# Mutating a minibinder against bacterial YbeY

The surface covered on the target, the bacterial endoribonuclease YbeY, ran from a helix, across several strands, to a stretch rich in phenylalanine, methionine and proline. An 89-residue minibinder lay against it, mainly through its own strands and loops.

Target sequence: MSAILDLQLASDSADIPKQQDMQLWLDTLLSHQQLNKKEITVRIVDEAEIQQLNQQYRGKDKSTNVLSFPFEMPELVMPDGVHMDESISDFLGDIVVCTQVVKLESQQQNKLLAHHWAHMLIHGTLHLLGYDHIEDQDAEEMEGIEIAILQKLGIDDPYQNH

Starting binder: MDLIERVLKKLEKIVDYLGPKQVQARQLSDDRVLAKLFNEKGFFLAYVFFMKFGDDFYVYMTDFVSNKYYFFKFEDDEIVEKKVEERKR

Predicted structure:
Amino acid sequence: MSAILDLQLASDSADIPKQQDMQLWLDTLLSHQQLNKKEITVRIVDEAEIQQLNQQYRGKDKSTNVLSFPFEMPELVMPDGVHMDESISDFLGDIVVCTQVVKLESQQQNKLLAHHWAHMLIHGTLHLLGYDHIEDQDAEEMEGIEIAILQKLGIDDPYQNH
Amino acid sequence: MDLIERVLKKLEKIVDYLGPKQVQARQLSDDRVLAKLFNEKGFFLAYVFFMKFGDDFYVYMTDFVSNKYYFFKFEDDEIVEKKVEERKR
């Protein structure tokens, strides 16, 4: 088991995946990326919380499916003789996922709810690892990794838009 | 006073709000603590990472609200150095 999942439930929704499923999805991601012992916090929230976070951090007063908050050491000077050990580098950050938006999107896109959840957690975690999709080439790389991980989980390519 | 309590005391000096904010602090090693700050509604605000070095603390904060990095050096309970940078990522 390569992922250390810190699950924070801030929603009473019945549509939240089992922790063991989320654990499998994150383990599959880390294994694919040749990583081990990475800690990820997954916070599951309702629309009100994610809308406020999206407003505060991205300037958009609306709900979204997932927000990623990477843990990053600043470029500030480290003290002489201090070496960052693996315990510090093992924490990736937090992803915040809105259960209502994930459900709505799975219905709109005609996807199984569990499959859309897996995609959202993988997507959010790749952002914690530094992937982005601002430029087309970066998007193709990130999406290619997502597709490959999801295929290992038996989940069809989410970008086929069927 | 244990490491978590020492960290929480220093955190009070870094942030002007000393009231009931939600802080989740976790000791990562004998001399490392990661703290997560939440507002009163429980919404995530910041990471604060503490490194103990002798009796000194080196403190690194990622503030997602202001989009800035902060550095503080403590000697005992006093801030002796402070730096601020804009987050580029």
């Amino acid at each position: 088991m390569s992922a250390i999942l810190d699950l924070q439930l801030a929603s009473d929704s019945a549509d939240i995946p089992k922790q063991q499923d989320m654990q499998l999805w994150l383990d599959t991601l880390l294994s694919h990326q040749q990583l081990n012992k990475k800690e990820i916090t997954v916070r599951i929230v309702d629309e009100a919380e994610i809308q406020q976070l999206n407003q505060q951090y991205r300037g958009k007063d609306k709900s979204t499916n997932v927000l990623s908050f990477p843990f990053e050491m600043p470029e500030l000077v480290m003290p002489d003789g201090v070496h960052m050990d693996e315990s510090i580098s093992d924490f990736l950050g937090d992803i915040v996922v809105c259960t209502q938006v994930v459900k709505l999107e799975s219905q709109q896109q005609n996807k199984l709810l569990a499959h859309h959840w897996a995609h959202m957690l993988i997507h959010g975690t790749l952002h914690l690892l530094g992937y982005d999709h601002i430029e087309d080439q970066d998007a193709e790389e990130m999406e290619g990794i997502e597709i490959a991980i999801l295929q290992k989980l038996g989940i069809d390519d989410p970008y086929q838009n069927h | 006073m244990d490491l978590i309590e020492r960290v929480l005391k220093k955190l009070e000096k870094i942030v002007d709000y000393l009231g009931p904010k939600q802080v989740q602090a976790r000791q990562l090693s004998d001399d490392r603590v990661l703290a997560k700050l939440f507002n009163e509604k429980g919404f995530f605000l910041a990471y604060v990472f503490f490194m103990k070095f002798g009796d000194d603390f080196y403190v690194y904060m990622t503030d997602f609200v202001s989009n800035k990095y902060y550095f503080f050096k403590f000697e005992d309970d006093e801030i002796v150095e402070k730096k601020v940078e804009e987050r580029k990522r």

All structures were computed, and each verdict on binding came from a prediction, not a measurement. Each mutant was made from the current lead, the best design so far, and compared with it.

## 1. K41S

Carrying K41S, the modelled complex appeared as stable as the starting one. Neither lysine nor serine at this binder loop position made a steady contact, so shortening the side chain apparently cost nothing. The starting design remained the lead.

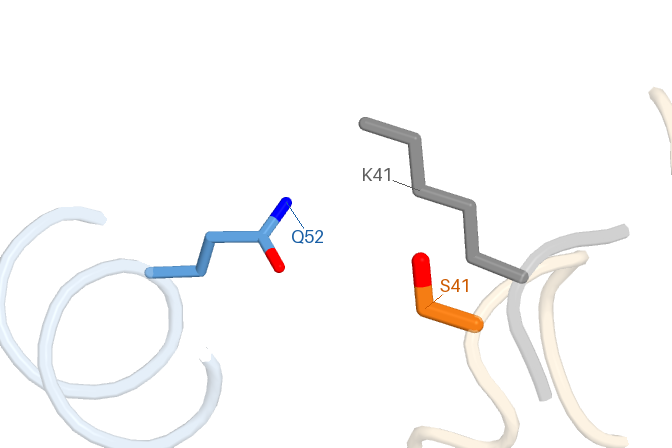
K41S near target Q52, with the old side chain gray, the new one orange and target residues blue. In every panel, a dashed line is a polar contact in that particular model; some don't hold up in repeat predictions, and the text doesn't count them.

## 2. R32Q

With R32Q, the binder was expected to bind just as tightly. In its second strand, arginine had rested on target I88. Glutamine instead hydrogen-bonded to the backbone of target H83 and D85 and lay against M84 and D85. The exchange seemed even and was not kept.

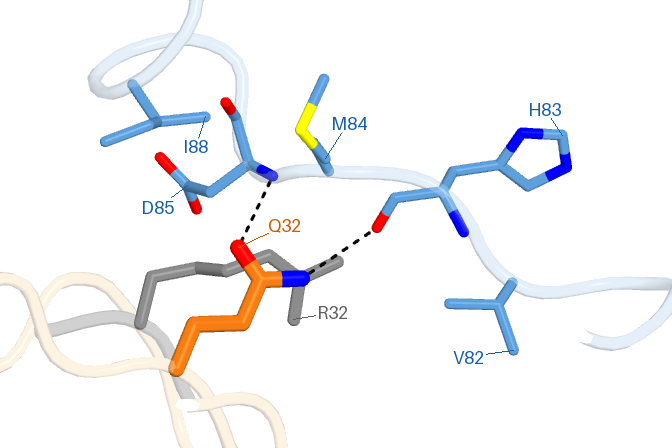
R32Q with target V82, H83, M84, D85 and I88.

## 3. F64T

The predicted interaction made by the F64T mutant lost strength against the current lead. The phenylalanine, in a binder loop, had nestled against target Y57 and F69, whereas threonine only grazed Q56 and Y57. A small polar side chain probably could not cover that aromatic patch. F64 stayed.

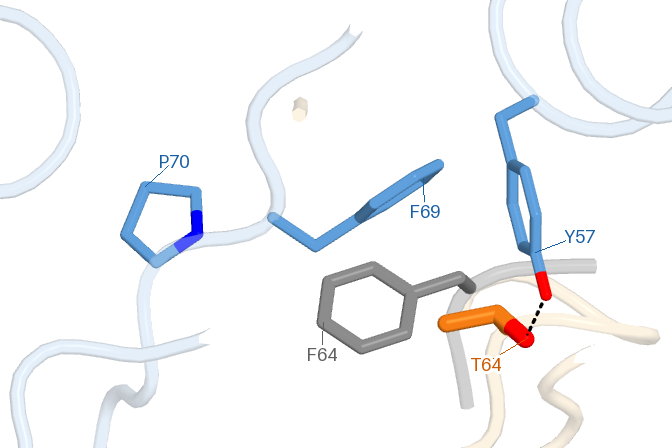
F64T with target Y57, F69 and P70.

## 4. E85Q

The computed binding outcome for E85Q was a wash. Glutamate and glutamine in the binder's sixth strand both leaned on target L76, suggesting that this contact did not depend on charge. The lead was unchanged.

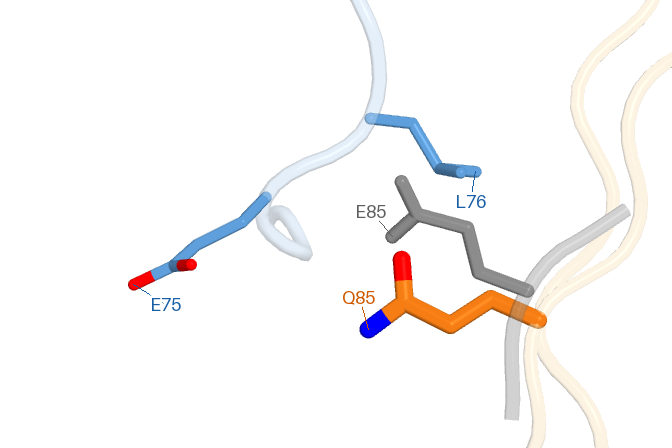
E85Q with target E75 and L76.

## 5. R89Y

The R89Y mutation was predicted to be neutral for binding. The binder's terminal arginine had no steady partner in this model, and tyrosine merely brushed target Y57, likely too lightly to matter. It was set aside.

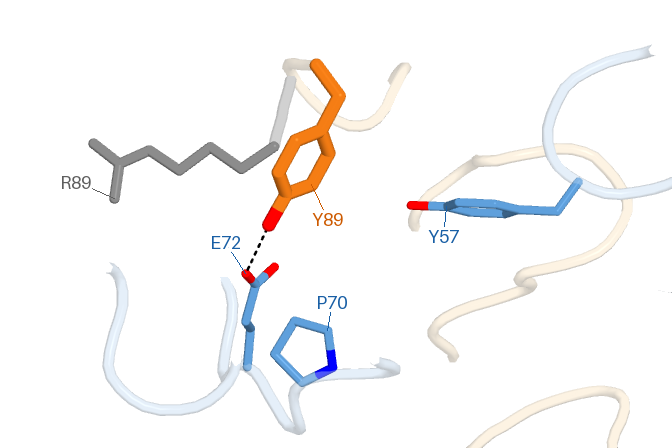
R89Y with target Y57, P70 and E72, the old binder superimposed on the new model.

## 6. T62Q

Carrying T62Q, the modelled complex appeared more stable than the current lead. Threonine, in the binder's fourth strand, had scarcely reached target E72. The longer glutamine hydrogen-bonded to the backbone of target P70 and E72, and satisfying those exposed polar groups plausibly explained the gain. This mutant became the lead.

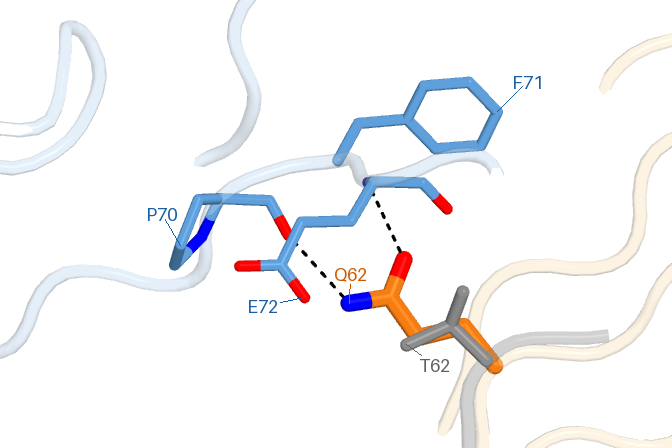
T62Q with target P70, F71 and E72.

## 7. F43L, F44M and L45V

With F43L, F44M and L45V, the binder was expected to bind about as tightly as before. In the binder loop, leucine at 43 shifted the contact along the target helix from E49 and Q52 to Q52 and L53. Methionine at 44 still met target F69, adding contact with D94 and a backbone hydrogen bond to Y57. Valine at 45, starting the third strand, skimmed target Q56 and Y57.

Elsewhere, binder Q24 lost its hydrogen bond to target Q8, and binder F49 left target F71. Gains and losses may have cancelled, and the set was not kept.

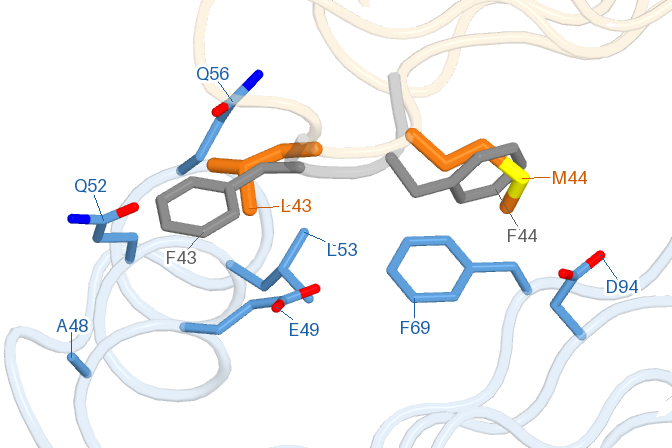
F43L and F44M with target A48, E49, Q52, L53, Q56, F69 and D94.

## 8. F53M

The predicted interaction made by the F53M mutant kept the strength of the current lead. Methionine in the binder's third strand gave up the ring's contact with target V82, while binder Y58 moved from target P79 to hydrogen-bond with D80. Either the V82 contact mattered little or the rearrangement compensated. The lead stood.

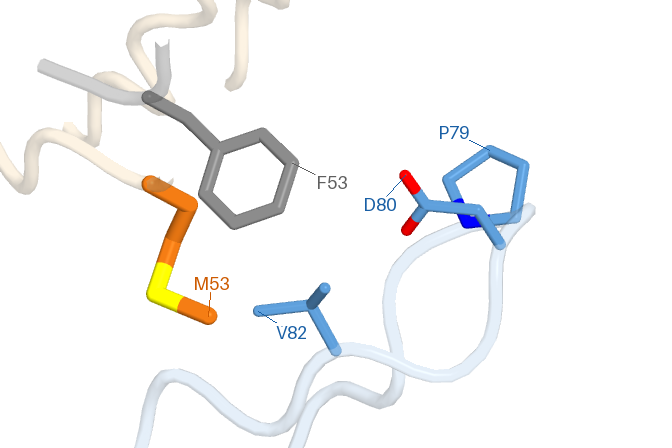
F53M with target P79, D80 and V82.

## 9. R32I

For R32I, the computed outcome was neither gain nor loss. Arginine lay against target S87 in this lead, and isoleucine met I88 instead. The hydrophobic pairing offered no evident advantage and was dropped.

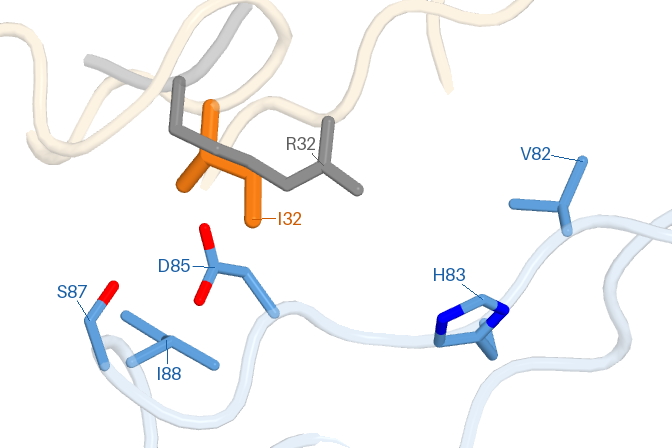
R32I with target V82, H83, D85, S87 and I88.

## 10. Y58I, V65E and R89N

Together, Y58I, V65E and R89N were predicted to be neutral for binding. Isoleucine in the binder's fourth strand preserved tyrosine's contact with target P79. In the loops, glutamate at 65 hydrogen-bonded to target Q56, which valine had hardly touched, while asparagine at 89 lost a salt bridge that arginine made to target E72 in this lead. One polar interaction may have offset the other. None was carried forward.

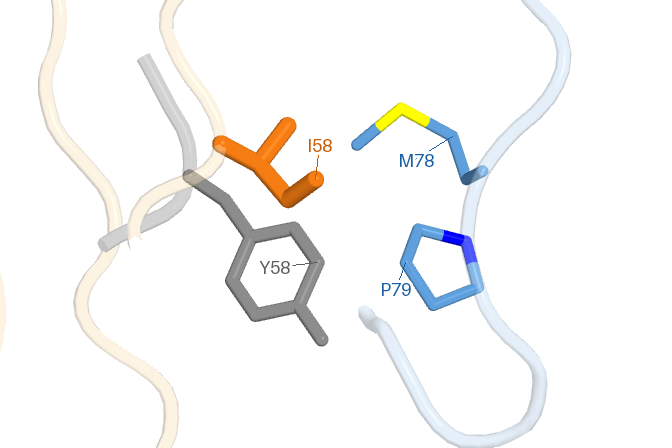
Y58I with target M78 and P79.

## 11. Y60M

Carrying Y60M, the modelled complex appeared more stable than the current lead. Tyrosine in the binder's fourth strand had covered target M73, P74 and L76; methionine settled against F71, M73 and M84. Its flexible, nonpolar chain may have fitted that hydrophobic cluster better. Binder Y58 also left target P79 for D80 and V82, hydrogen-bonding to D80. This mutant became the lead.

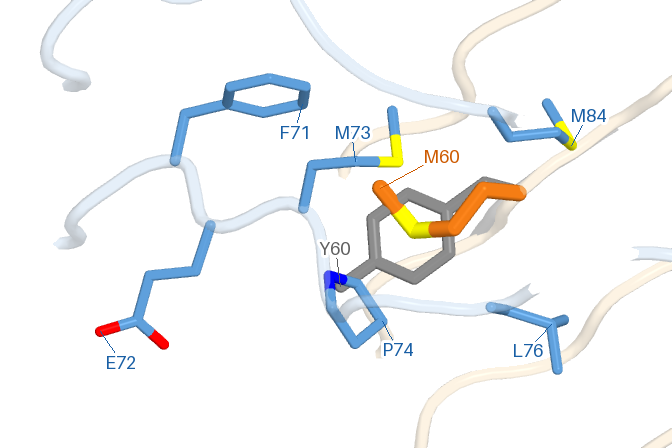
Y60M with target F71, E72, M73, P74, L76 and M84.

## 12. R32E

With R32E, the binder was expected to bind just as tightly. Arginine now only grazed target D85 and S87. Glutamate hydrogen-bonded to the D85 backbone but brought like charges together, and binder Y58 and K73 lost their links to target D80. The contacts did not fully explain the tie, though position 32 again looked tolerant. Arginine stayed.

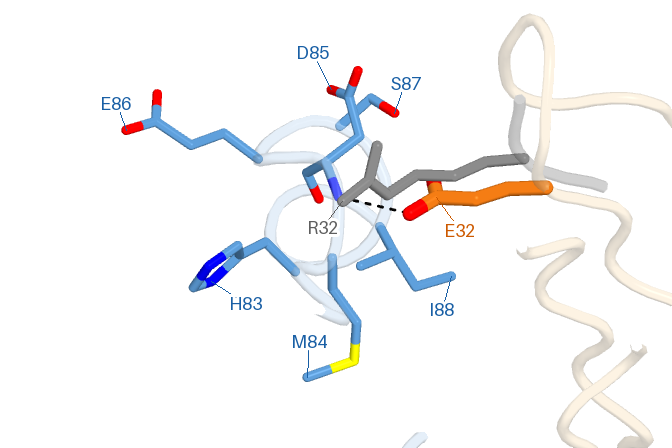
R32E with target H83, M84, D85, E86, S87 and I88.

## 13. F43L, M51L and F53H

The predicted interaction made by the F43L, M51L and F53H mutant gained strength over the current lead. Leucine at 43 lay along target Q52, L53 and Q56, where phenylalanine had met E49 and Q52. In the third strand, leucine at 51 kept methionine's contact with target M84 and added I88, while histidine at 53 still touched V82. Binder R32 gained a hydrogen bond to the target I88 backbone, and binder F49 left target M84.

Better nonpolar fit was a plausible cause, but no single mutation could be credited, and F43L had also appeared in a neutral set. All three entered the lead.

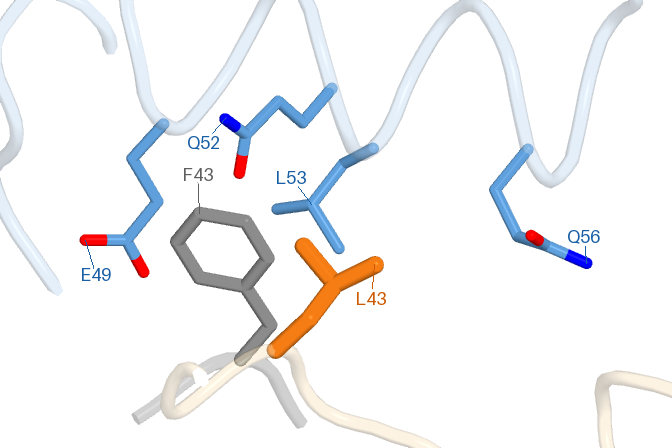
F43L with target E49, Q52, L53 and Q56.

## 14. L28V

The computed binding outcome for L28V was a wash. Leucine in the binder's first strand had only skirted target E39 and S89, so little seemed lost when valine made no steady contact. The mutation was not kept.

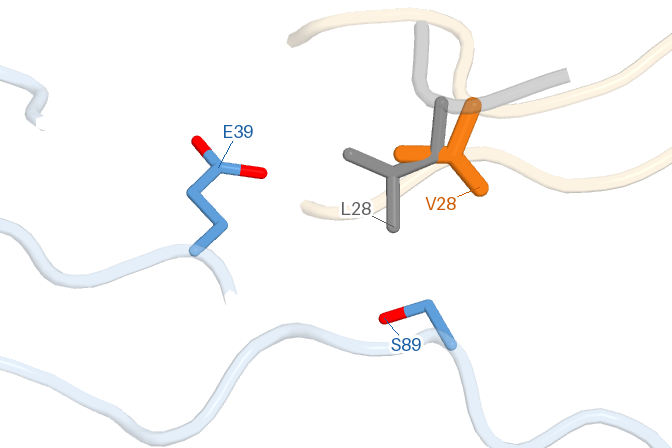
L28V with target E39 and S89.

## 15. R26K

R26K was predicted to leave binding about the same. Lysine preserved the salt bridge from the binder's first strand to target E39, suggesting that either positive side chain served. The lead retained arginine.

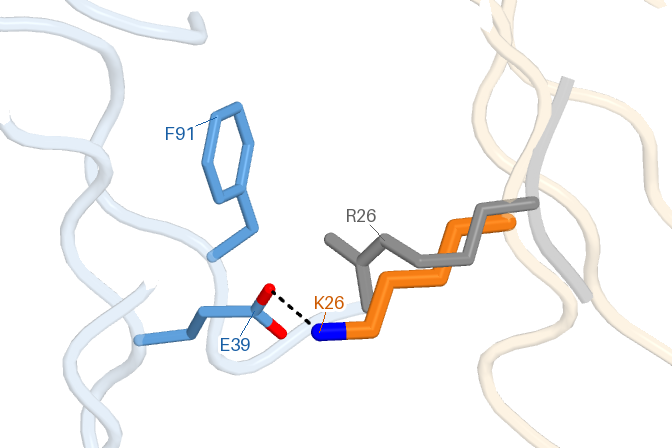
R26K with target E39 and F91.

## 16. F49I, Y58F and K83R

Carrying F49I, Y58F and K83R, the modelled complex appeared less stable than the current lead. Isoleucine at 49, in the third strand, kept target F71 and M73 but lost I88. Phenylalanine at 58, lacking the hydroxyl, lost the hydrogen bond to target D80 and the contacts with V82 and M84, resting on M78 and P79. Arginine at 83 gave up a faint touch on target L76. The salt bridge from binder K73 to target D80 also disappeared.

The changes at 49 and 58 were the likelier causes, but neither was isolated, and an earlier lead had tolerated Y58I in a combination. The set was discarded.

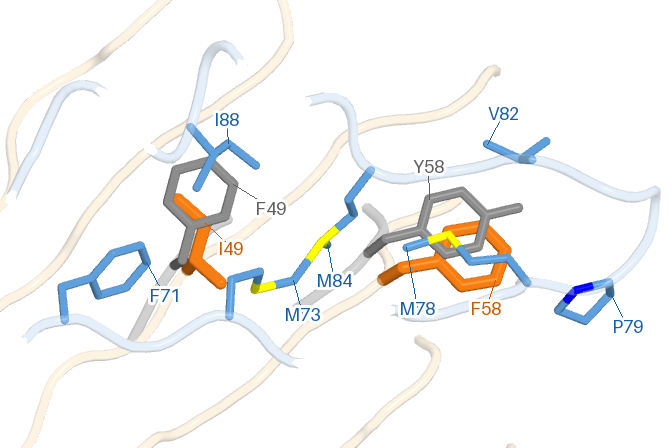
Y58F and F49I with target F71, M73, M78, P79, V82, M84 and I88.

## The final design

The best design overall was mutant 13, carrying F43L, M51L, F53H, Y60M and T62Q. It was predicted to bind far better than the starting design, with a confidently modelled interface.

Final binder: MDLIERVLKKLEKIVDYLGPKQVQARQLSDDRVLAKLFNEKGLFLAYVFFLKHGDDFYVMMQDFVSNKYYFFKFEDDEIVEKKVEERKR

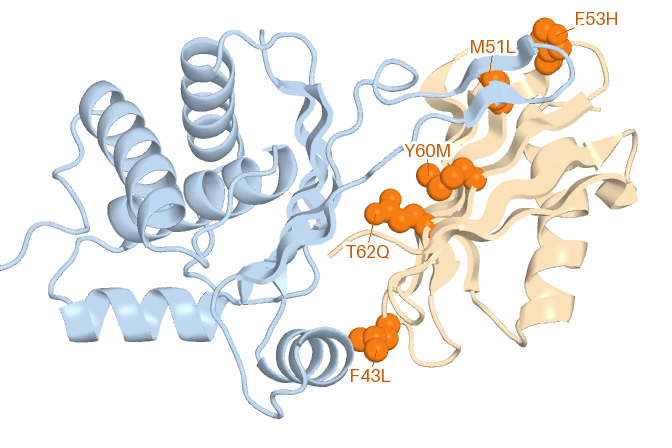
The final complex, with the target pale blue, the binder pale orange and side chains that differ from the start as orange spheres.

## What the predictions favored

The clearest preferences were glutamine at binder 62 to reach the backbone of target P70 and E72, flexible nonpolar methionine at 60 against target F71 and M73, and phenylalanine at 64 over target Y57 and F69. Leucines at binder 43 and 51, meeting the target helix and target M84 and I88 respectively, were favored only as a set with H53.

Binder L34, Y47 and F49 also covered target F71, while binder K36 and Y47 gave target D94 polar partners; none was tested alone. Either arginine or lysine at binder 26 paired with target E39. Binder positions 28, 32, 41, 85 and 89 tolerated the substitutions tried.

The predictions argued against a small polar residue at binder 64 and, less specifically, against a combination that shrank F49 and removed the Y58 hydroxyl. Overall, they favored close nonpolar packing on the target's aromatic and methionine-rich surface, with polar side chains long enough to reach its exposed backbone.